Interviewer: How does a helical minibinder grip a patch where exposed hydrophobic side chains lie among acidic ones? It has to cover the greasy parts without stranding the charges. The target is a PEP-utilising enzyme C-terminal domain-containing protein from Streptomyces sp. ISL-100.

The target sequence is: MSLPFINDERELDQVFDALAVEHPDAWGVFVETPAAVDRLPQMLGRGISAVNVGTKDLVQFILAADRLNRDAAHFYDTQHASVLGALERVVRTGSAHGVRAKVFSLAQDLDCYRAVLPADTEYMICAHELTQCTDDSPPEEP

The 81-residue starting binder is: SRYFLYLRRLFLEILKSLENASEERVRRARRVLVRLARRLFSSEDEEEEYRRLKRFMEREVDEFLAALRRRRRRRHHHHHH

Backbone model:
Amino acid sequence: MSLPFINDERELDQVFDALAVEHPDAWGVFVETPAAVDRLPQMLGRGISAVNVGTKDLVQFILAADRLNRDAAHFYDTQHASVLGALERVVRTGSAHGVRAKVFSLAQDLDCYRAVLPADTEYMICAHELTQCTDDSPPEEP
Amino acid sequence: SRYFLYLRRLFLEILKSLENASEERVRRARRVLVRLARRLFSSEDEEEEYRRLKRFMEREVDEFLAALRRRRRRRHHHHHH
């Protein structure tokens, strides 16, 4: 099970305490904010076993591109260099802790993301923004 | 919404994990997950989804606690009065 919108290890501890979690390795997080990108090593240090990138919200917060604010929605860019850098940081941080991150991605972004992210990165493919998501197949077999 | 359905499933799985917990633990879990849902559905355009999810969680806790109380009554049936 993965917790959405956890920003740091302090919030993770508060939720685990409230839920009486005894086995953190049955849990994961969604990384959906710049704070969560920065604090991911500390959250992984709690023994969680799953990392999911909530790319929609991460893009919005990185670029200040609130899609629900019509004046700011045109700044929303899933392929922006700062977004790509944040995605790579999450995937590599996960790998350094033995956790394979799963990146939620629009189908149109897969070519771009695969060009910059490690080859063994897992994807959850969203056919439309947040309306439908399907798990991507594993990379090709050797 | 995809997040709406995900949070519903997450909540139901958490409730299953609390079948031996106190009623206070169950209510505390609801409060934490309602707070996370508020953050996720924070814009004005998402207020209806938040309210629907909150009402869902409240109803599920009421049903869960009622079922737990019935199981406790069955166990106490062996204590004759």
């Amino acid at each position: 099970m993965s917790l959405p919108f956890i920003n740091d290890e302090r919030e993770l501890d508060q939720v685990f305490d409230a839920l009486a979690v005894e086995h953190p390795d049955a849990w994961g997080v969604f990384v959906e904010t710049p704070a969560a990108v920065d604090r991911l090593p500390q959250m992984l240090g709690r023994g969680i076993s799953a990392v999911n990138v909530g790319t929609k919200d991460l893009v919005q917060f990185i670029l200040a591109a609130d899609r629900l604010n019509r004046d700011a929605a045109h700044f929303y860019d899933t392929q922006h260099a700062s977004v790509l850098g944040a995605l790579e940081r999450v995937v590599r941080t996960g790998s350094a802790h033995g956790v394979r991150a799963k990146v939620f991605s629009l189908a149109q972004d897969l070519d771009c993301y695969r060009a910059v992210l490690p080859a063994d990165t897992e994807y959850m493919i969203c056919a439309h923004e947040l309306t439908q998501c399907t798990d991507d197949s594993p990379p090709e077999e050797p | 919404s995809r997040y709406f359905l995900y949070l519903r499933r997450l909540f139901l799985e958490i409730l299953k994990s609390l079948e031996n917990a106190s009623e206070e633990r169950v209510r505390r879990a609801r409060r934490v997950l309602v707070r996370l849902a508020r953050r996720l559905f924070s814009s004005e355009d998402e207020e209806e989804e938040y309210r629907r999810l909150k009402r869902f969680m409240e109803r599920e806790v009421d049903e869960f606690l009622a079922a737990l109380r019935r199981r406790r009554r069955r166990r106490h049936h062996h204590h004759h009065h």

Designer: All structures and binding changes here come from a model's predictions, and none is measured. The binder's first helix lies against the target's N-terminal residues, W27 and F30. Its second runs past the target's F5 and the helix bearing E11, V15, D17 and A18.

Interviewer: Hypothetically, would E13S make this binder worse at binding or better?

Designer: Neither, by prediction. In the first helix, E13 rests against the target's M1, which serine only grazes, while binder L36 picks up target F5. That M1 contact seems dispensable, and the starting design remains the current lead.

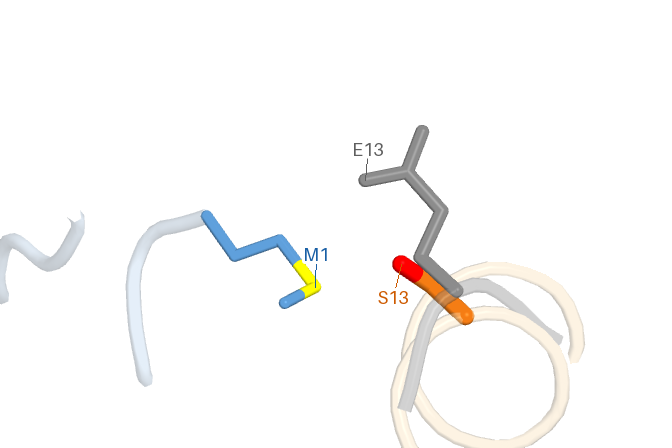
E13S beside target M1, with the old side chain gray, the new one orange and target residues blue. Throughout, dashed lines are the polar contacts of just the one model drawn; some don't hold up in repeat predictions, and the text doesn't count them.

Interviewer: Tighter or looser binding after L40V?

Designer: Much tighter, the model predicts. L40, in the second helix, lies against the target's F5, and valine reaches both F5 and P4. Its shorter, branched side chain may let the helix settle more closely against those two rings. This becomes the current lead.

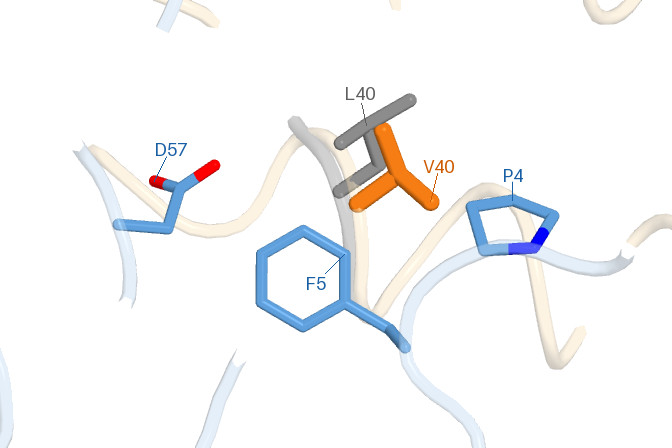
L40V with target P4, F5 and D57.

Interviewer: Rate R39H: helps, hurts, or neutral?

Designer: It hurts badly in the prediction. R39, in the second helix, leans on the target's F5, hydrogen-bonds to its backbone and forms a salt bridge with E11. With histidine, the model cannot place the binder reliably. Being shorter and mostly uncharged, histidine probably cannot do all three jobs. R39 stays.

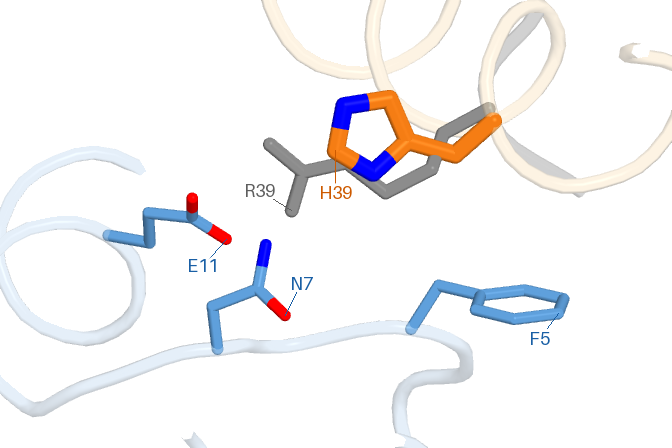
R39H with target F5, N7 and E11.

Interviewer: What happens to binding when the binder carries A29V/L36V?

Designer: Predicted binding deteriorates sharply. Both sit in the second helix. V29 gains packing on the target's L19, but V36 only brushes P4, which leucine covers. Binder I14 takes over M1 from E13, and R28 loses its salt bridge to target D17. The helix may sit differently, though neither change can be blamed alone. Both are dropped.

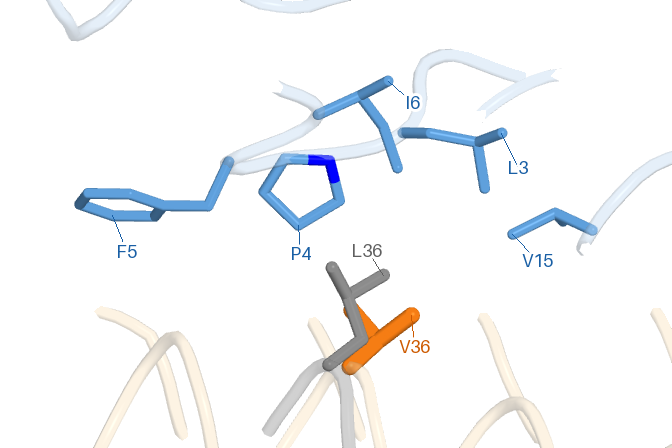
L36V with target L3, P4, F5, I6 and V15.

Interviewer: Is the L10F/I14L variant a stronger binder?

Designer: No, it's predicted to be weaker. In the first helix, F10 keeps leucine's contacts with the target's M1 and W27 and adds L3. L14 holds on to L19 but loses W27. Shape may matter here beyond simple greasiness, and the current lead stands.

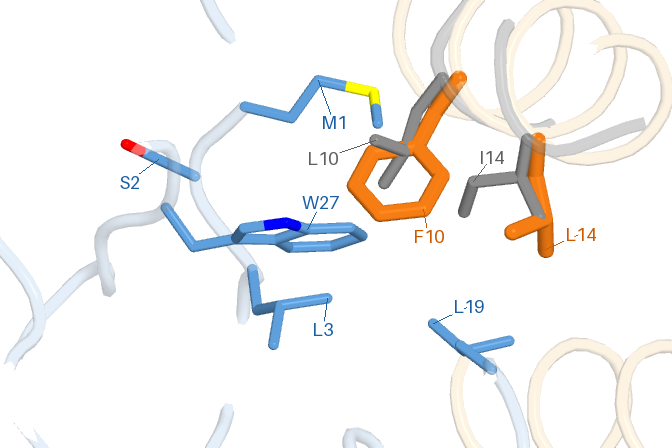
L10F/I14L with target M1, L3, L19 and W27.

Interviewer: Would Y3F/L33Q make binding worse or better?

Designer: Worse, as modelled. Without its hydroxyl, residue 3 in the first helix still meets the target's P4 but loses the hydrogen bond to E32. In the second helix, L33 skims the target's L19, and Q33 puts a polar amide loosely among L3, V15 and L19. Either could be costly, and neither is kept.

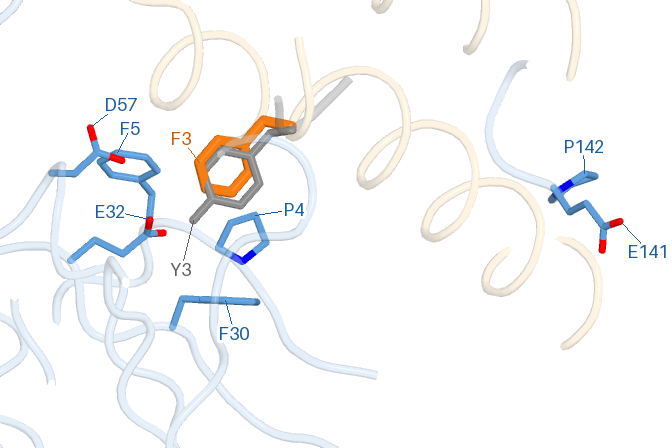
Y3F with target P4, F5, F30 and E32.

Interviewer: Tighter or looser with I14F/A29L?

Designer: Far looser, by prediction. F14 adds the target's L3 to its contacts with L19 and W27, and L29 now presses on L19 too. Yet binder R25 loses its hydrogen bond to the backbone of target A18. Two larger side chains around L19 may push that end of the helix away, so the pair is discarded.

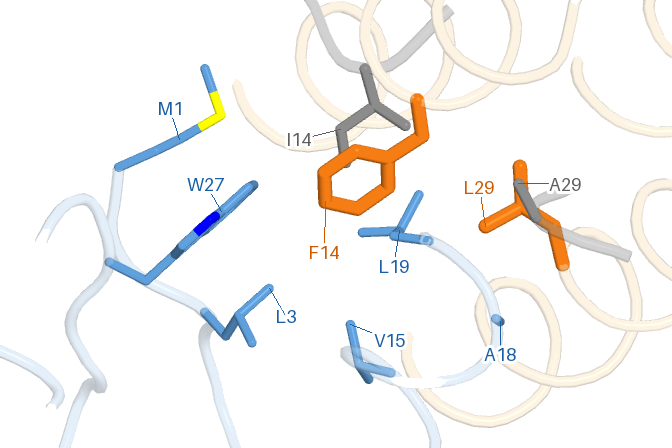
I14F/A29L with target L3, A18, L19 and W27.

Interviewer: Does E13V help, hurt, or do nothing?

Designer: The model says it hurts. Valine lies against the target's M1 just as glutamate does, so the contacts don't explain the loss. Since serine is tolerated, this position may prefer a polar side chain. E13 stays.

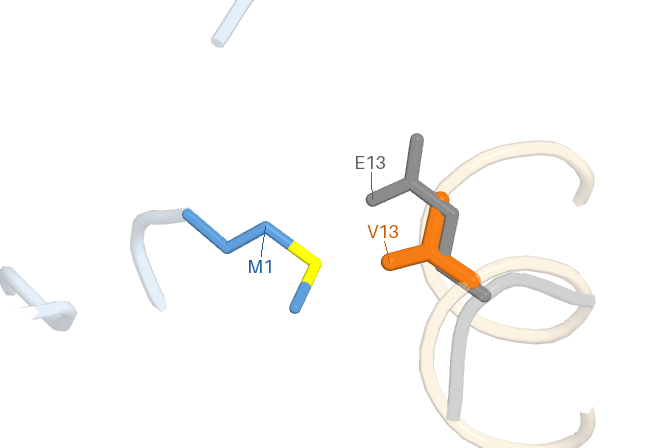
E13V beside target M1.

Interviewer: What happens to binding with E46D?

Designer: It is expected to stay level. E46, in the third helix, only grazes the target's L68, and the shorter aspartate has no lasting contact. Binder I14 gains M1, to no evident benefit. Position 46 looks peripheral, and the current lead is unchanged.

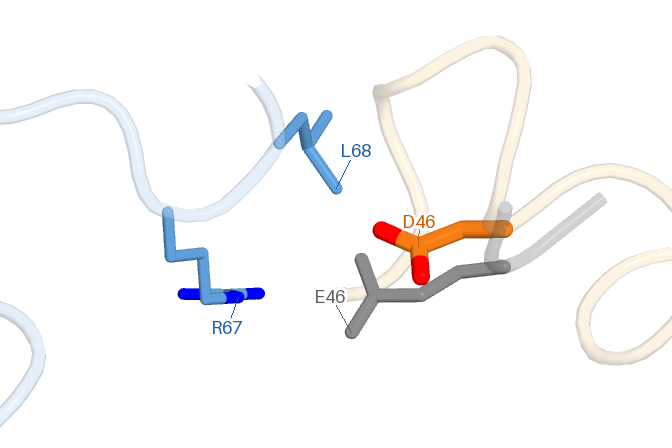
E46D with target R67 and L68.

Interviewer: Is R28N/R39G a stronger binder?

Designer: No, it's predicted to be far weaker, with no dependable bound arrangement. The second helix gives up the arginines that pair with the target's D17 and E11, along with their packing on A18 and F5. Given R39H, losing R39 could be enough, so R28's own worth remains uncertain. Both arginines stay.

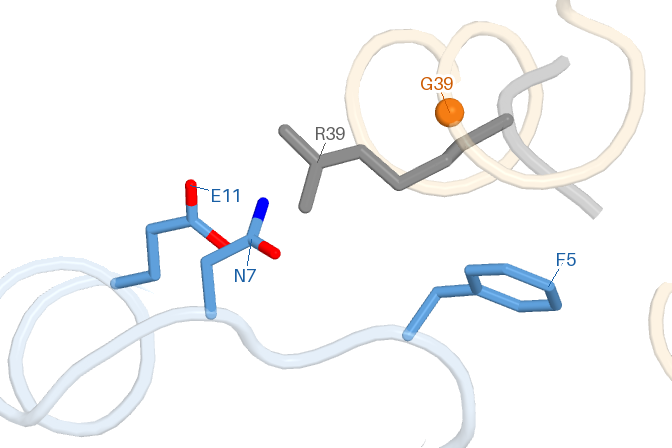
R39G with target F5, N7 and E11.

Interviewer: Would Y3K/R25Q make the binder worse or better?

Designer: Better, according to the model. K3 gives up tyrosine's contacts with the target's P4 and E32 and rests on T131. In the second helix, Q25 does what arginine does, hydrogen-bonding to the backbone of target D17 and A18 and lying against A20. So neither the E32 bond nor a charge at 25 appears essential, though the contacts don't reveal the source of the gain. Both changes enter the current lead.

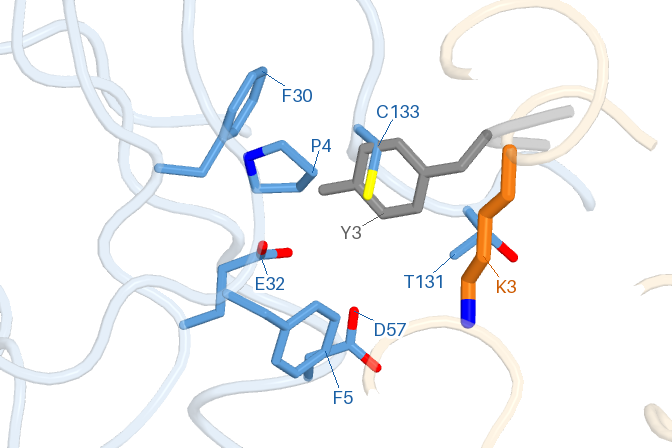
Y3K with target P4, E32 and T131.

Interviewer: Tighter or looser after S42R?

Designer: Tighter, in the prediction. S42, in the loop after the second helix, has no stable partner. Arginine reaches the target's D57 for a salt bridge and lies against F61, plausibly suiting an acid beside an aromatic ring. Meanwhile binder L36 shifts from target P4 to I6, and K3 comes near the like charge of target R67. R42 joins the current lead.

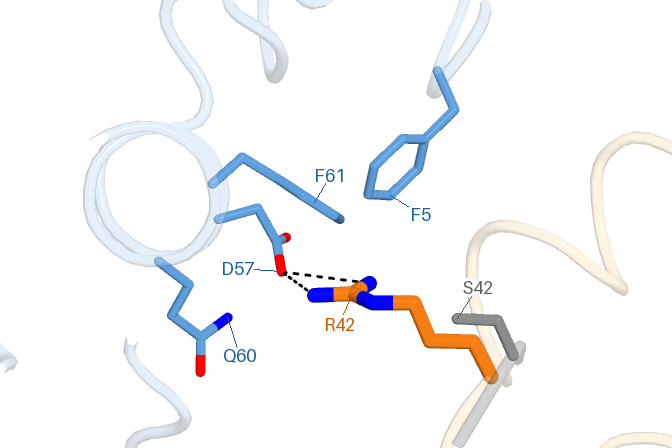
S42R with target F5, D57, Q60 and F61.

Interviewer: How would you rate R42I?

Designer: It is predicted to hurt. Isoleucine holds neither D57 nor F61 on the target, and binder L10 slips off W27. Hydrophobicity alone seems no substitute for arginine's reach and charge, so R42 stays.

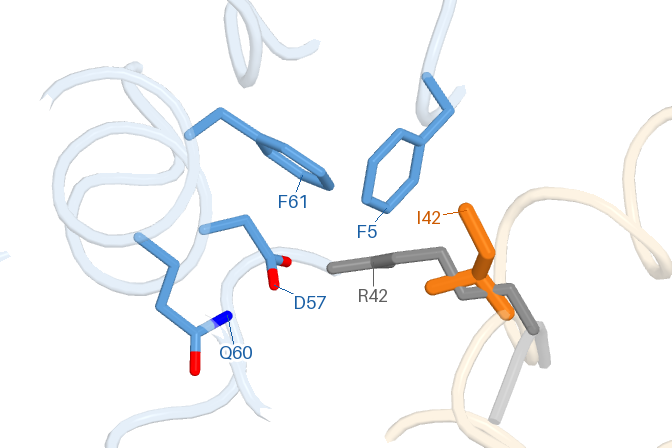
R42I with target F5, D57, Q60 and F61.

Interviewer: What does R2A do to binding?

Designer: Computed binding stays about level. At the start of the first helix, R2 just brushes S137 and P139 in the target's tail, whereas alanine sits against Q132. Neither contact seems to matter much, and the current lead keeps R2.

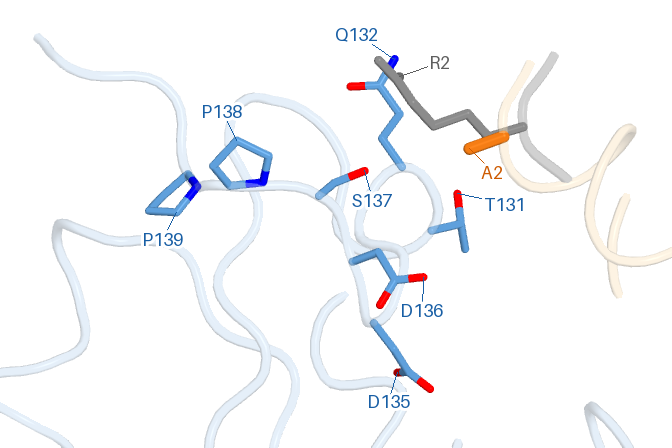
R2A with target Q132, S137 and P139.

Interviewer: Does R2L/L10K give a stronger binder?

Designer: No, a much weaker one by prediction, and its placement becomes uncertain. Because position 2 tolerates alanine, L10K is the likelier cause: it puts a charge where leucine covers the target's M1 and W27. That is an inference, as the changes come together. Neither is kept.

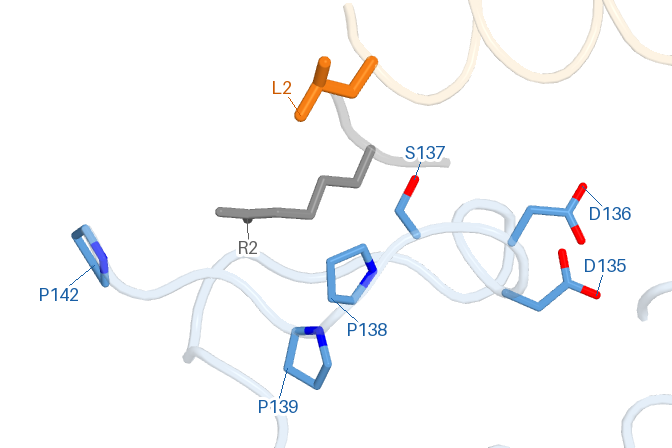
R2L with target D135, D136, S137 and P139.

Interviewer: Would L33M/S43H make binding worse or better?

Designer: Better, the model predicts. M33 maintains leucine's packing on the target's L19. In the loop, S43 has no steady contact, while histidine lies against target L68. Binder K3 also moves away from target R67. Broader packing and less repulsion could both contribute, and neither change earns the credit alone. Both enter the current lead.

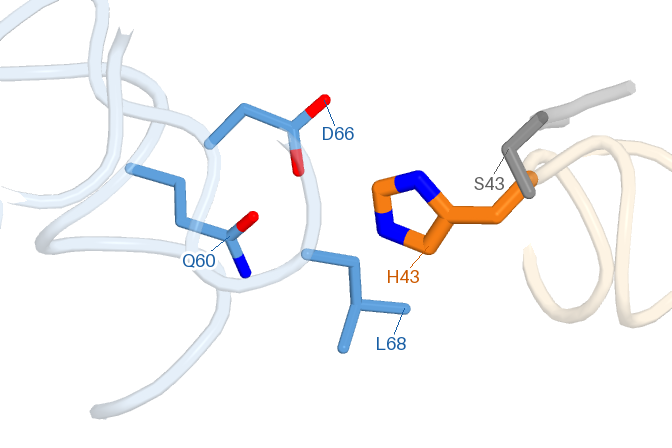
S43H with target Q60, D66 and L68.

Interviewer: Which design comes out best overall?

Designer: That one, carrying Y3K/R25Q/L33M/L40V/S42R/S43H. It is predicted to bind far better than the start, and the model is confident of its interface.

Its sequence is: SRKFLYLRRLFLEILKSLENASEEQVRRARRVMVRLARRVFRHEDEEEEYRRLKRFMEREVDEFLAALRRRRRRRHHHHHH

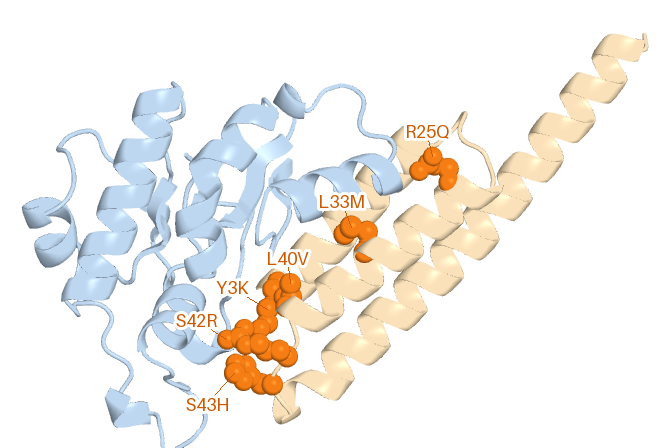
The final complex, with the target pale blue, the binder pale orange and side chains that differ from the start as orange spheres.

Interviewer: What does this target want from a binder?

Designer: The predictions favor a closely fitted hydrophobic face bordered by arginines. On the first helix, L7, L10 and I14 cover the target's P4, M1, W27 and L19, while Y6 meets F30 and hydrogen-bonds to the backbone of S2. On the second, V32, M33 and L36 cover the target's I6, V15, A18 and L19, and a compact valine at 40 fits against P4 and F5.

Among the polar contacts, the best supported are binder R39 with target E11 and F5, and binder R42 with target D57 and F61. Binder R28 pairs with D17, Q25 bonds to the target backbone, and H43 extends the interface to L68, though none of these three is tested alone.

The predictions argue against replacing R39 or R42 with shorter side chains, or putting valine at 13. From paired changes, they more tentatively discourage extra bulk at 14 and 29, bulk or charge at 10, a shorter residue at 36 and a polar one at 33. Positions 2 and 46 appear to leave some freedom.